Designing a nanobody against a RusA family endodeoxyribonuclease

The target, a RusA family crossover junction endodeoxyribonuclease or a domain of one, poses a problem of mixed chemistry. Its sequence intersperses nonpolar side chains with acidic and basic ones, and a binder has to shield the former from water without stranding a charge or bringing like charges together. All structures and binding effects described here come from computational prediction, and none has been measured.

Target sequence: MIEFTIPLRPVTKKNHQQIRVNGKTGKRYIAQSEAYREYEQQCELLIPAEYKQRIDRPVNVKAVYYMPQARRVDLTNLNSALHDVLVKAEVLKDDSSLSPRIVVGTDGSRVEVDRDNPRTEVEITEAGE

Starting nanobody (VHH) sequence: EVQLAESGGGLVEPGGSLRLSCAASGRTFSDLTVGWGRQAPGKQRELVATIDSSGYTKYVDSVKGRFTISRDNAKNTVYLQMNSLKPEDTAVYYCNALVKRRGGPPTISWGQGTQVTVSS

Computed backbone of the complex, before any changes:
Amino acid sequence: MIEFTIPLRPVTKKNHQQIRVNGKTGKRYIAQSEAYREYEQQCELLIPAEYKQRIDRPVNVKAVYYMPQARRVDLTNLNSALHDVLVKAEVLKDDSSLSPRIVVGTDGSRVEVDRDNPRTEVEITEAGE
Amino acid sequence: EVQLAESGGGLVEPGGSLRLSCAASGRTFSDLTVGWGRQAPGKQRELVATIDSSGYTKYVDSVKGRFTISRDNAKNTVYLQMNSLKPEDTAVYYCNALVKRRGGPPTISWGQGTQVTVSS
């Protein structure tokens, strides 16, 4: 069992619809993709080195997301972003499309509100017997 | 509880160096993961470097090779040596500690900050 906290505001991963191109300058505005990339780097700094195990066995990933505001947030989008972070940070082994699924459950995952201490509490347990 | 006090900020020309210090009190320093963050004007505060209780260091890409974090557990102090400074490094620099608590989530404690300005 691995248990740790990411003391950062939870971030969702937004797809292609956030990319805008200014017609006059040609500059793309991909601020949300950049915000996710920054979140990913920050998580890499915060996840203890002892948890960088590249787990290659099925796991349940319980995540409690403490948001700074009571807004609607899609739990599935939060989970997707976190799972990608866990792979990038080498907690879980790459990769989804070419290998067996590693995250087989998200039991216990939920969204909460904590204005003063936004964070993600993560608990990774082996699935199955 | 941990209290953090930063020092060493100032005005420096591009390409110059500064060494930041952060004194910690109120808890056993050697057990903490400590680090440095910064907040540039108009931007969110970001972590730039961390060092854990075993001395393992991590850096964001933008400072790798230029900044070095270190700790002195006998003095309860964490340092940030900043070399080859760029105008983009201008920010308030904050010391931080990740405080792990039994029965509750760990939190980040921040210092009050020290200004670093890189300009001609």

Residues are numbered sequentially along each chain, without an antibody numbering scheme. All mutations are in the binder, and the parent sequence is the best design so far. The first parent is the starting nanobody, which the model cannot place on the target with confidence.

Mutant 1 has asparagine in place of Lys58, a CDR2 residue with no established partner. The binder carrying it is predicted to underperform the parent sequence. Its placement is also uncertain, so no contact explains the decline. Lys58 stays.

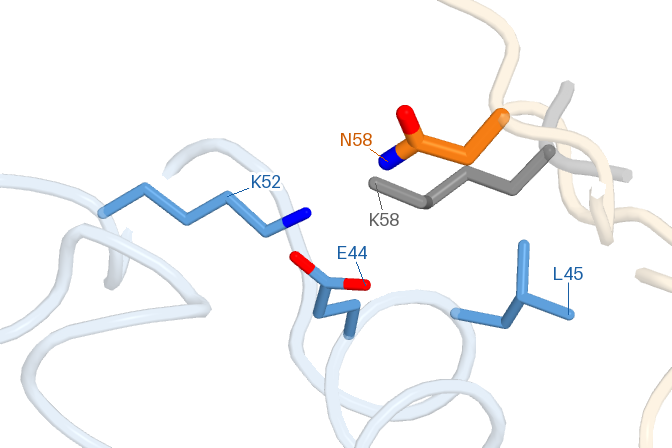
Asparagine in place of Lys58 with target Glu44, Leu45 and Lys52, showing the old side chain in gray, the new in orange and the target in blue. Each close-up shows one of several predicted models, with close polar atoms joined by dashes; the text goes by what most predictions agree on, which may be fewer bonds.

Mutant 2 has lysine in place of Pro105 and threonine in place of Ile108, CDR3 positions with no assignable contacts yet. Versus the parent, it is predicted to bind worse. This more polar loop still finds no reliable position, leaving the cause unclear, and neither mutation is kept.

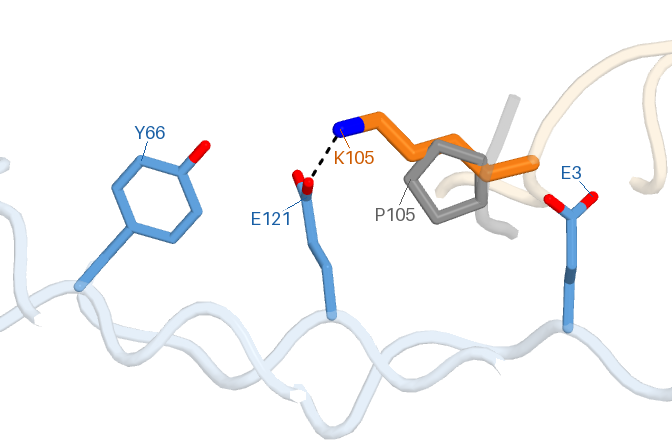
Lysine in place of Pro105 with target Glu3, Tyr66 and Glu121, the old binder overlaid on the new pose.

Mutant 3 puts alanine in place of Thr50 and arginine in place of Tyr56, both in CDR2 and without known partners. The computed result suggests that the pair disfavors complex formation. The binding geometry remains unresolved and offers no explanation. The parent stands.

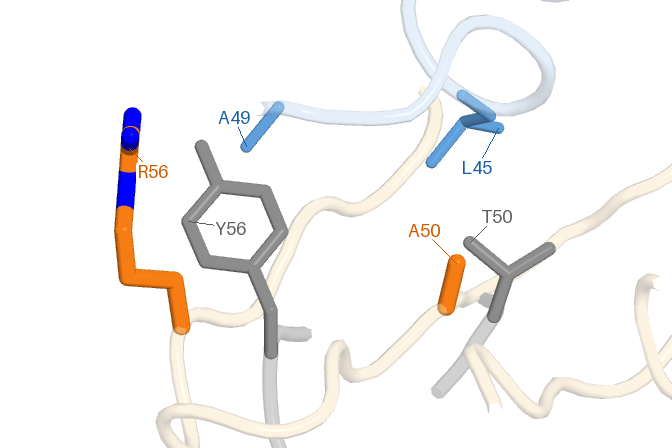
Alanine in place of Thr50 and arginine in place of Tyr56, with target Leu45 and Ala49.

Mutant 4 has leucine in place of both Thr33 in CDR1 and Tyr59 in CDR2, neither of which has a defined contact. This binder is predicted to outperform the parent by a wide margin. A credible pose emerges, with Leu33 against target Leu46 and Leu59 grazing target Leu45. Covering these helical leucines with nonpolar side chains plausibly anchors the complex, although the mutations are not tested separately. Both enter the parent sequence.

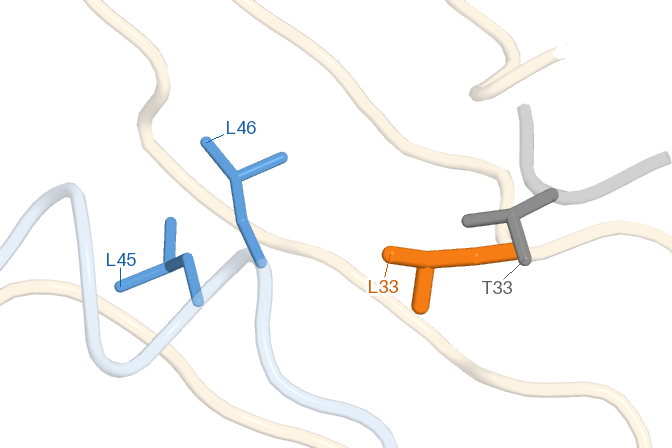
Leucine in place of Thr33, with target Leu45 and Leu46.

Mutant 5 has isoleucine in place of Leu59, which brushes target Leu45, and aspartate in place of CDR3 Leu98, which rests on target Pro7. Versus the parent, predicted binding is much worse. Neither new residue holds a contact, and binder Asp61 no longer packs against target Gln41. The aspartate is the likelier cause, since a proline ring cannot compensate a charge for lost water, but the isoleucine may contribute. Both are dropped.

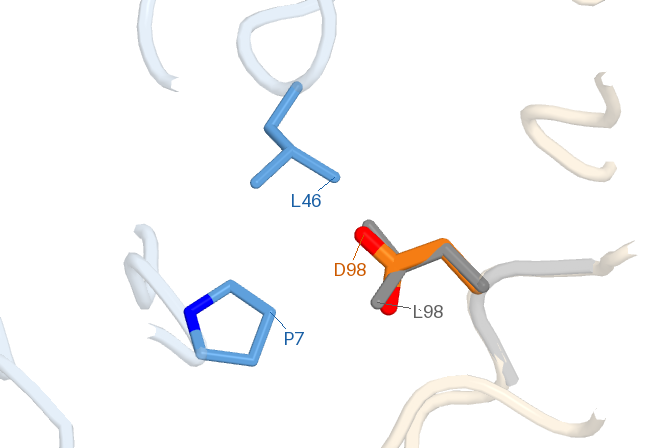
Aspartate in place of Leu98, with target Pro7 and Leu46.

Mutant 6 has phenylalanine in place of Leu59, at the edge of target Leu45, and glycine in place of CDR3 Pro106, which lies against Thr5 in a target strand. In the model, these mutations disfavor complex formation. Phe59 remains marginal, while Gly106 trades packing for a backbone hydrogen bond to Thr5. Binder Lys58 loses its salt bridge to target Glu44, and binder Asp61 its packing on target Gln41. These losses and a looser loop may outweigh the new bond. The parent is unchanged.

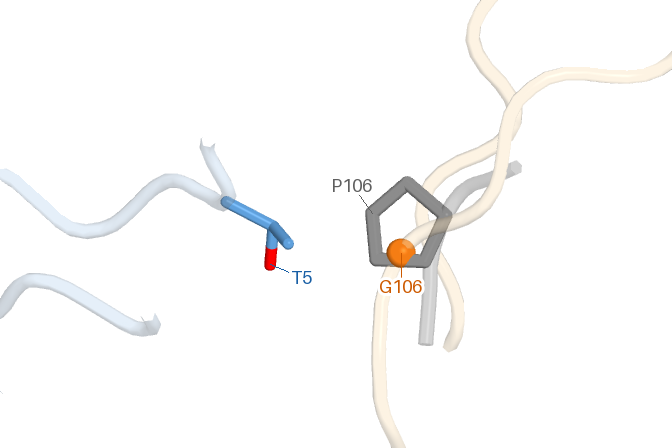
Glycine in place of Pro106, with target Thr5.

Mutant 7 has arginine in place of Lys58, which lies along target Glu44 and Leu45 and pairs with the glutamate's charge, and threonine in place of Pro105, which touches target Arg119. It is predicted to underperform the parent. Thr105 still meets Arg119 and Arg58 still meets Leu45, but the salt bridge is gone and the arginine's charge sits near target Lys52. Exchanging attraction for repulsion is a plausible cause, though the lost proline may also matter. Neither mutation advances.

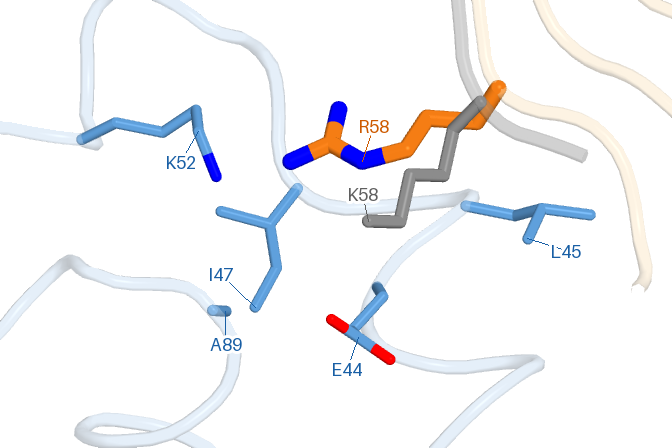
Arginine in place of Lys58, with target Glu44, Leu45, Ile47, Lys52 and Ala89.

Mutant 8 combines isoleucine in place of CDR1 Phe29, which has no persistent target contact, with asparagine in place of Lys58, the partner of target Glu44 and Leu45. Versus the parent, it is expected to bind far worse. Asn58 touches Leu45 and hydrogen-bonds to the Glu44 backbone, but cannot form a salt bridge. The pose shifts, costing binder Asp52 its packing on target Pro48 and binder Asp61 its packing on target Gln41. The missing charge probably matters, though Ile29 could act indirectly. Both are discarded.

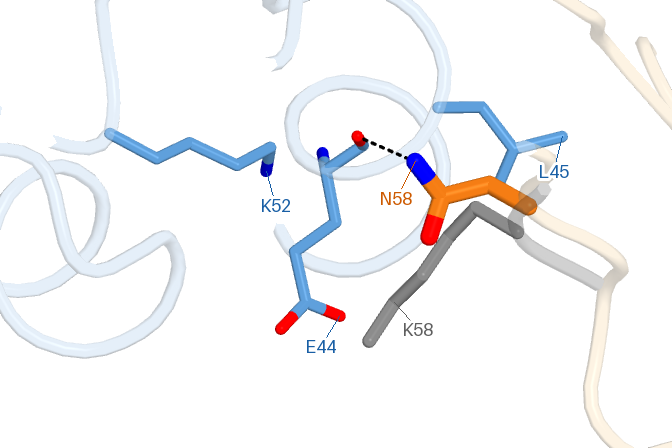
Asparagine in place of Lys58, with target Glu44, Leu45 and Lys52.

Mutant 9 has arginine in place of CDR2 Asp52, which sits against target Pro48 and hydrogen-bonds to the backbone of Ala49 next to it. The mutation is predicted to strongly disfavor complex formation, and the model can no longer settle on a pose. A carboxylate can accept a hydrogen bond from a backbone NH, whereas arginine's side chain cannot, and its bulk and positive charge may fit poorly near target Lys52. Asp52 is retained.

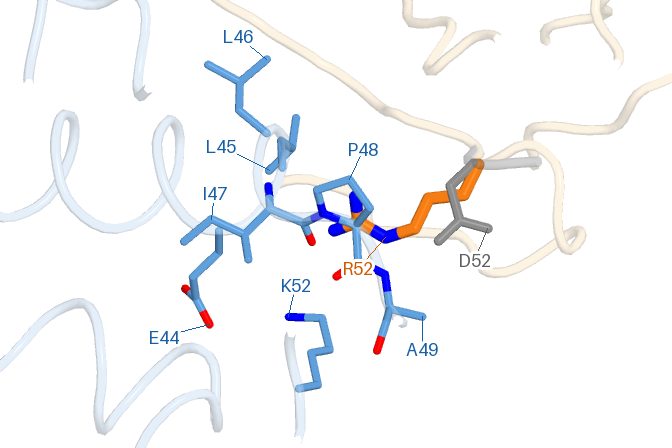
Arginine in place of Asp52, overlaid on the parent's pose with target Glu44 through Ala49 and Lys52.

Mutant 10 has methionine in place of Leu98, which rests on target Pro7. The resulting binder is predicted to outperform the parent. Met98 has the same partner, so the contacts alone do not explain the gain; its flexible, unbranched chain may fit the ring more closely. Met98 joins the parent sequence.

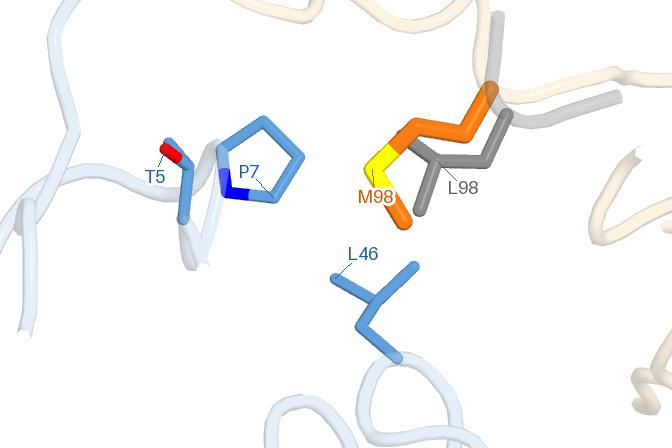
Methionine in place of Leu98, with target Thr5, Pro7 and Leu46.

Mutant 11 has glutamate in place of Asp52, the partner of target Pro48 and Ala49, and asparagine in place of CDR3 Thr107, which skims target Asn117. Versus the parent, computed binding is worse. Glu52 preserves the aspartate's interactions and adds packing on Ala49, while Asn107 has no lasting contact. The cost could lie in ordering a longer acid or in releasing Asn117, and this mutant cannot distinguish them. Neither mutation is adopted.

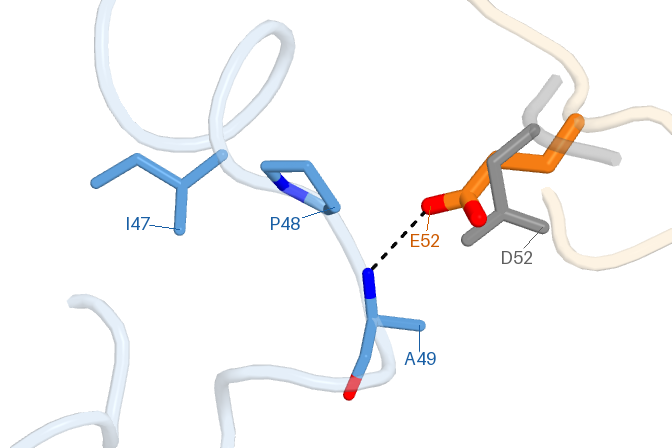
Glutamate in place of Asp52, with target Ile47, Pro48 and Ala49.

Mutant 12 has tryptophan in place of Pro106, which contacts target Thr5, and leucine in place of Ile108, which spans target Pro7 and Leu46. The prediction is that the pair favors complex formation. Each new residue keeps its predecessor's partners, and binder Thr107 now packs against target Asn117. A broader ring and a differently branched aliphatic chain may seat CDR3 more snugly, though neither can be credited alone. Both are carried forward.

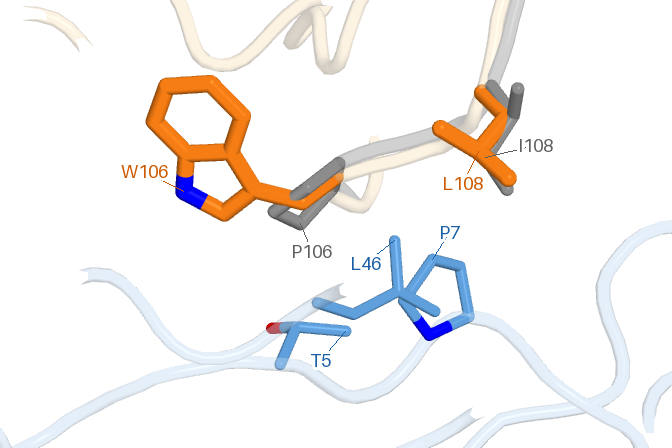
Leucine in place of Ile108 and tryptophan in place of Pro106, with target Thr5, Pro7 and Leu46.

Mutant 13 has arginine in place of CDR2 Ser54, which just reaches target Ala49, and glutamate in place of Pro105, now against target Asn117 and Arg119. It is predicted to underperform the parent badly. Arg54 meets target Glu50 and Glu105 meets only Arg119, neither forming a salt bridge. Binder Thr107 and the backbone of Trp106 gain hydrogen bonds to Asn117, but Thr107 loses its packing there. Binder Asp52 also loses its packing on target Pro48, and binder Lys58 nears the like charge of target Lys52. The added charges apparently disturb more than they repay, and both are dropped.

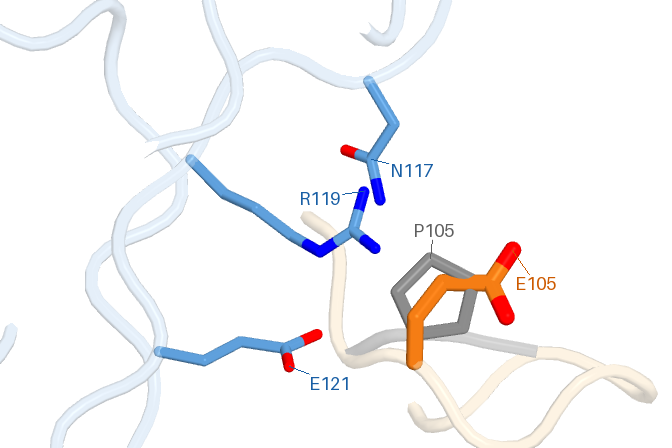
Glutamate in place of Pro105, with target Asn117, Arg119 and Glu121.

Mutant 14 has lysine in place of Thr50, which packs against target Leu45 and hydrogen-bonds to its backbone. Versus the parent, it is predicted to bind far worse. No dependable pose survives, suggesting that a long, charged chain cannot fit where the small threonine meets the helix. Thr50 stays.

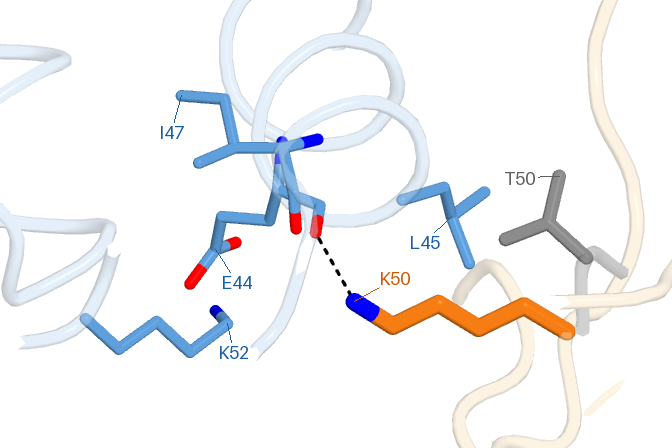
Lysine in place of Thr50, with target Glu44, Leu45, Ile47 and Lys52.

Mutant 15 has asparagine in place of Leu59, which in this parent only grazes target Gln41. The mutation likely leaves modelled complex formation about unchanged. Asn59 lightly touches target Gln41 and Leu45, so the position appears peripheral. This hints that the gain in mutant 4 owes more to Leu33, or to removing Tyr59, than to Leu59 itself. The parent keeps Leu59.

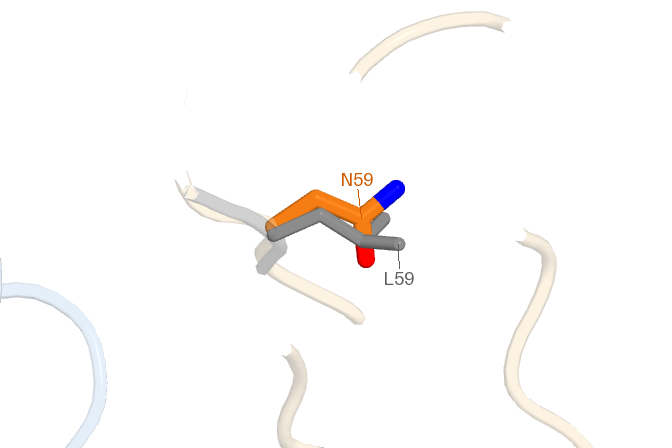
Asparagine in place of Leu59, with no target residue close enough to be drawn.

Mutant 16 has aspartate in place of Thr50, which bonds to the backbone of target Leu45, and asparagine in place of Leu108, which covers target Pro7 and Leu46. This binder is predicted to fall far short of the parent, and its placement becomes uncertain. Aspartate lacks threonine's hydrogen-bond donor and asparagine is a poor cover for nonpolar surface, so either could be responsible. Neither is kept.

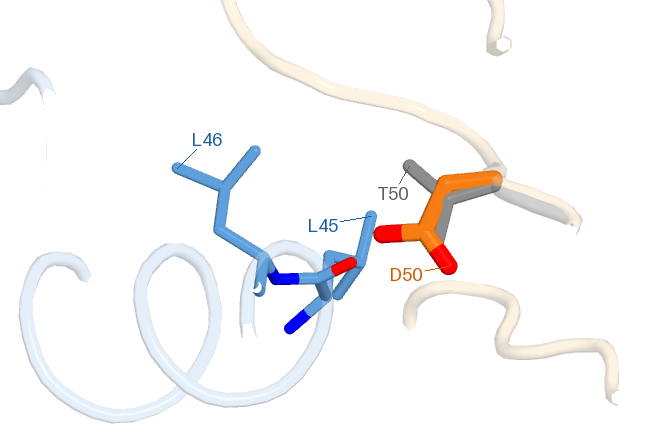
Aspartate in place of Thr50, overlaid on the parent's pose with target Leu45 and Leu46.

Mutant 17 has methionine in place of Leu33, which lies on target Leu46, and serine in place of Thr50, the partner of target Leu45. Versus the parent, predicted binding is worse. Met33 reaches target Pro48 as well as Leu46, and Ser50 preserves the hydrogen bond and packing, but binder Thr107 loses its packing on target Asn117. The local contacts do not explain the decline, which may reflect a looser fit. The parent stands.

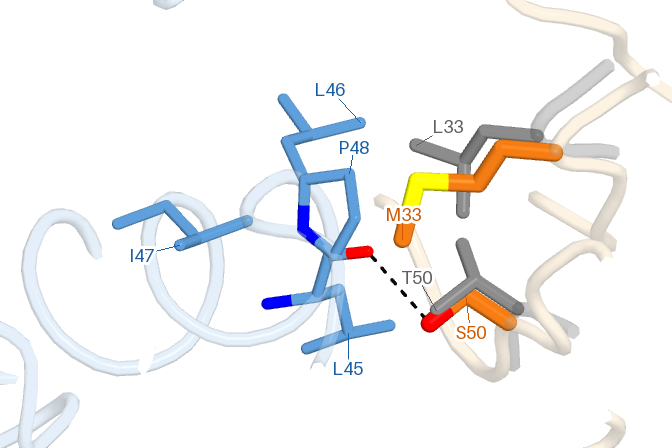
Methionine in place of Leu33 and serine in place of Thr50, with target Leu45 through Pro48.

The best design overall is mutant 12, which differs from the start by Leu33, Leu59, Met98, Trp106 and Leu108. It has a confidently modelled interface and is predicted to bind far better than the starting nanobody.

Final sequence: EVQLAESGGGLVEPGGSLRLSCAASGRTFSDLLVGWGRQAPGKQRELVATIDSSGYTKLVDSVKGRFTISRDNAKNTVYLQMNSLKPEDTAVYYCNAMVKRRGGPWTLSWGQGTQVTVSS

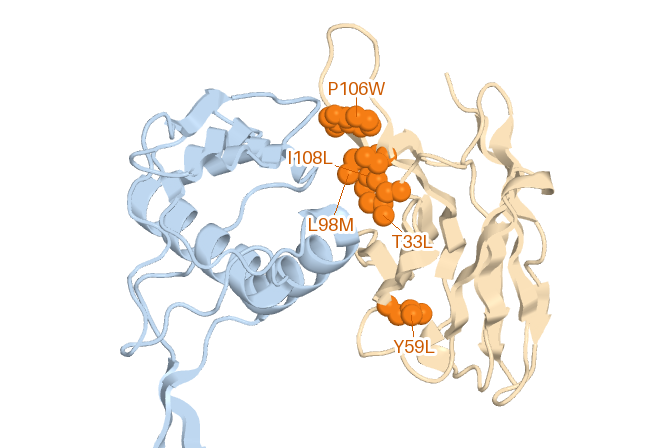
The final complex, with the target in pale blue, the binder in pale orange and side chains that differ from the start as orange spheres.

The predictions favor nonpolar cover for target Leu45, Leu46 and Pro7. Binder Leu33 and Leu108 meet Leu46, Met98 and Leu108 meet Pro7, and Trp106 extends the packing to target Thr5. Binder Pro105 and Thr107 hold the edge at target Arg119 and Asn117. The untested framework residues Leu47, Val60 and Asp61 line the target helix between Gln41 and Leu46.

Around that core, the predictions favor a small hydroxyl side chain, preferably threonine, at binder position 50 for the target Leu45 backbone, aspartate at 52 for the target Ala49 backbone, and lysine at 58 for target Glu44. Binder Tyr56 packs on target Ala49 and Lys52, while position 59 accepts leucine or asparagine. The clearest things to avoid are lysine at 50 and arginine at 52. Paired mutations also argue against aspartate at 50 or 98, polar residues at 108, replacing Lys58 or Pro105, and adding a charge merely because an opposite one lies nearby.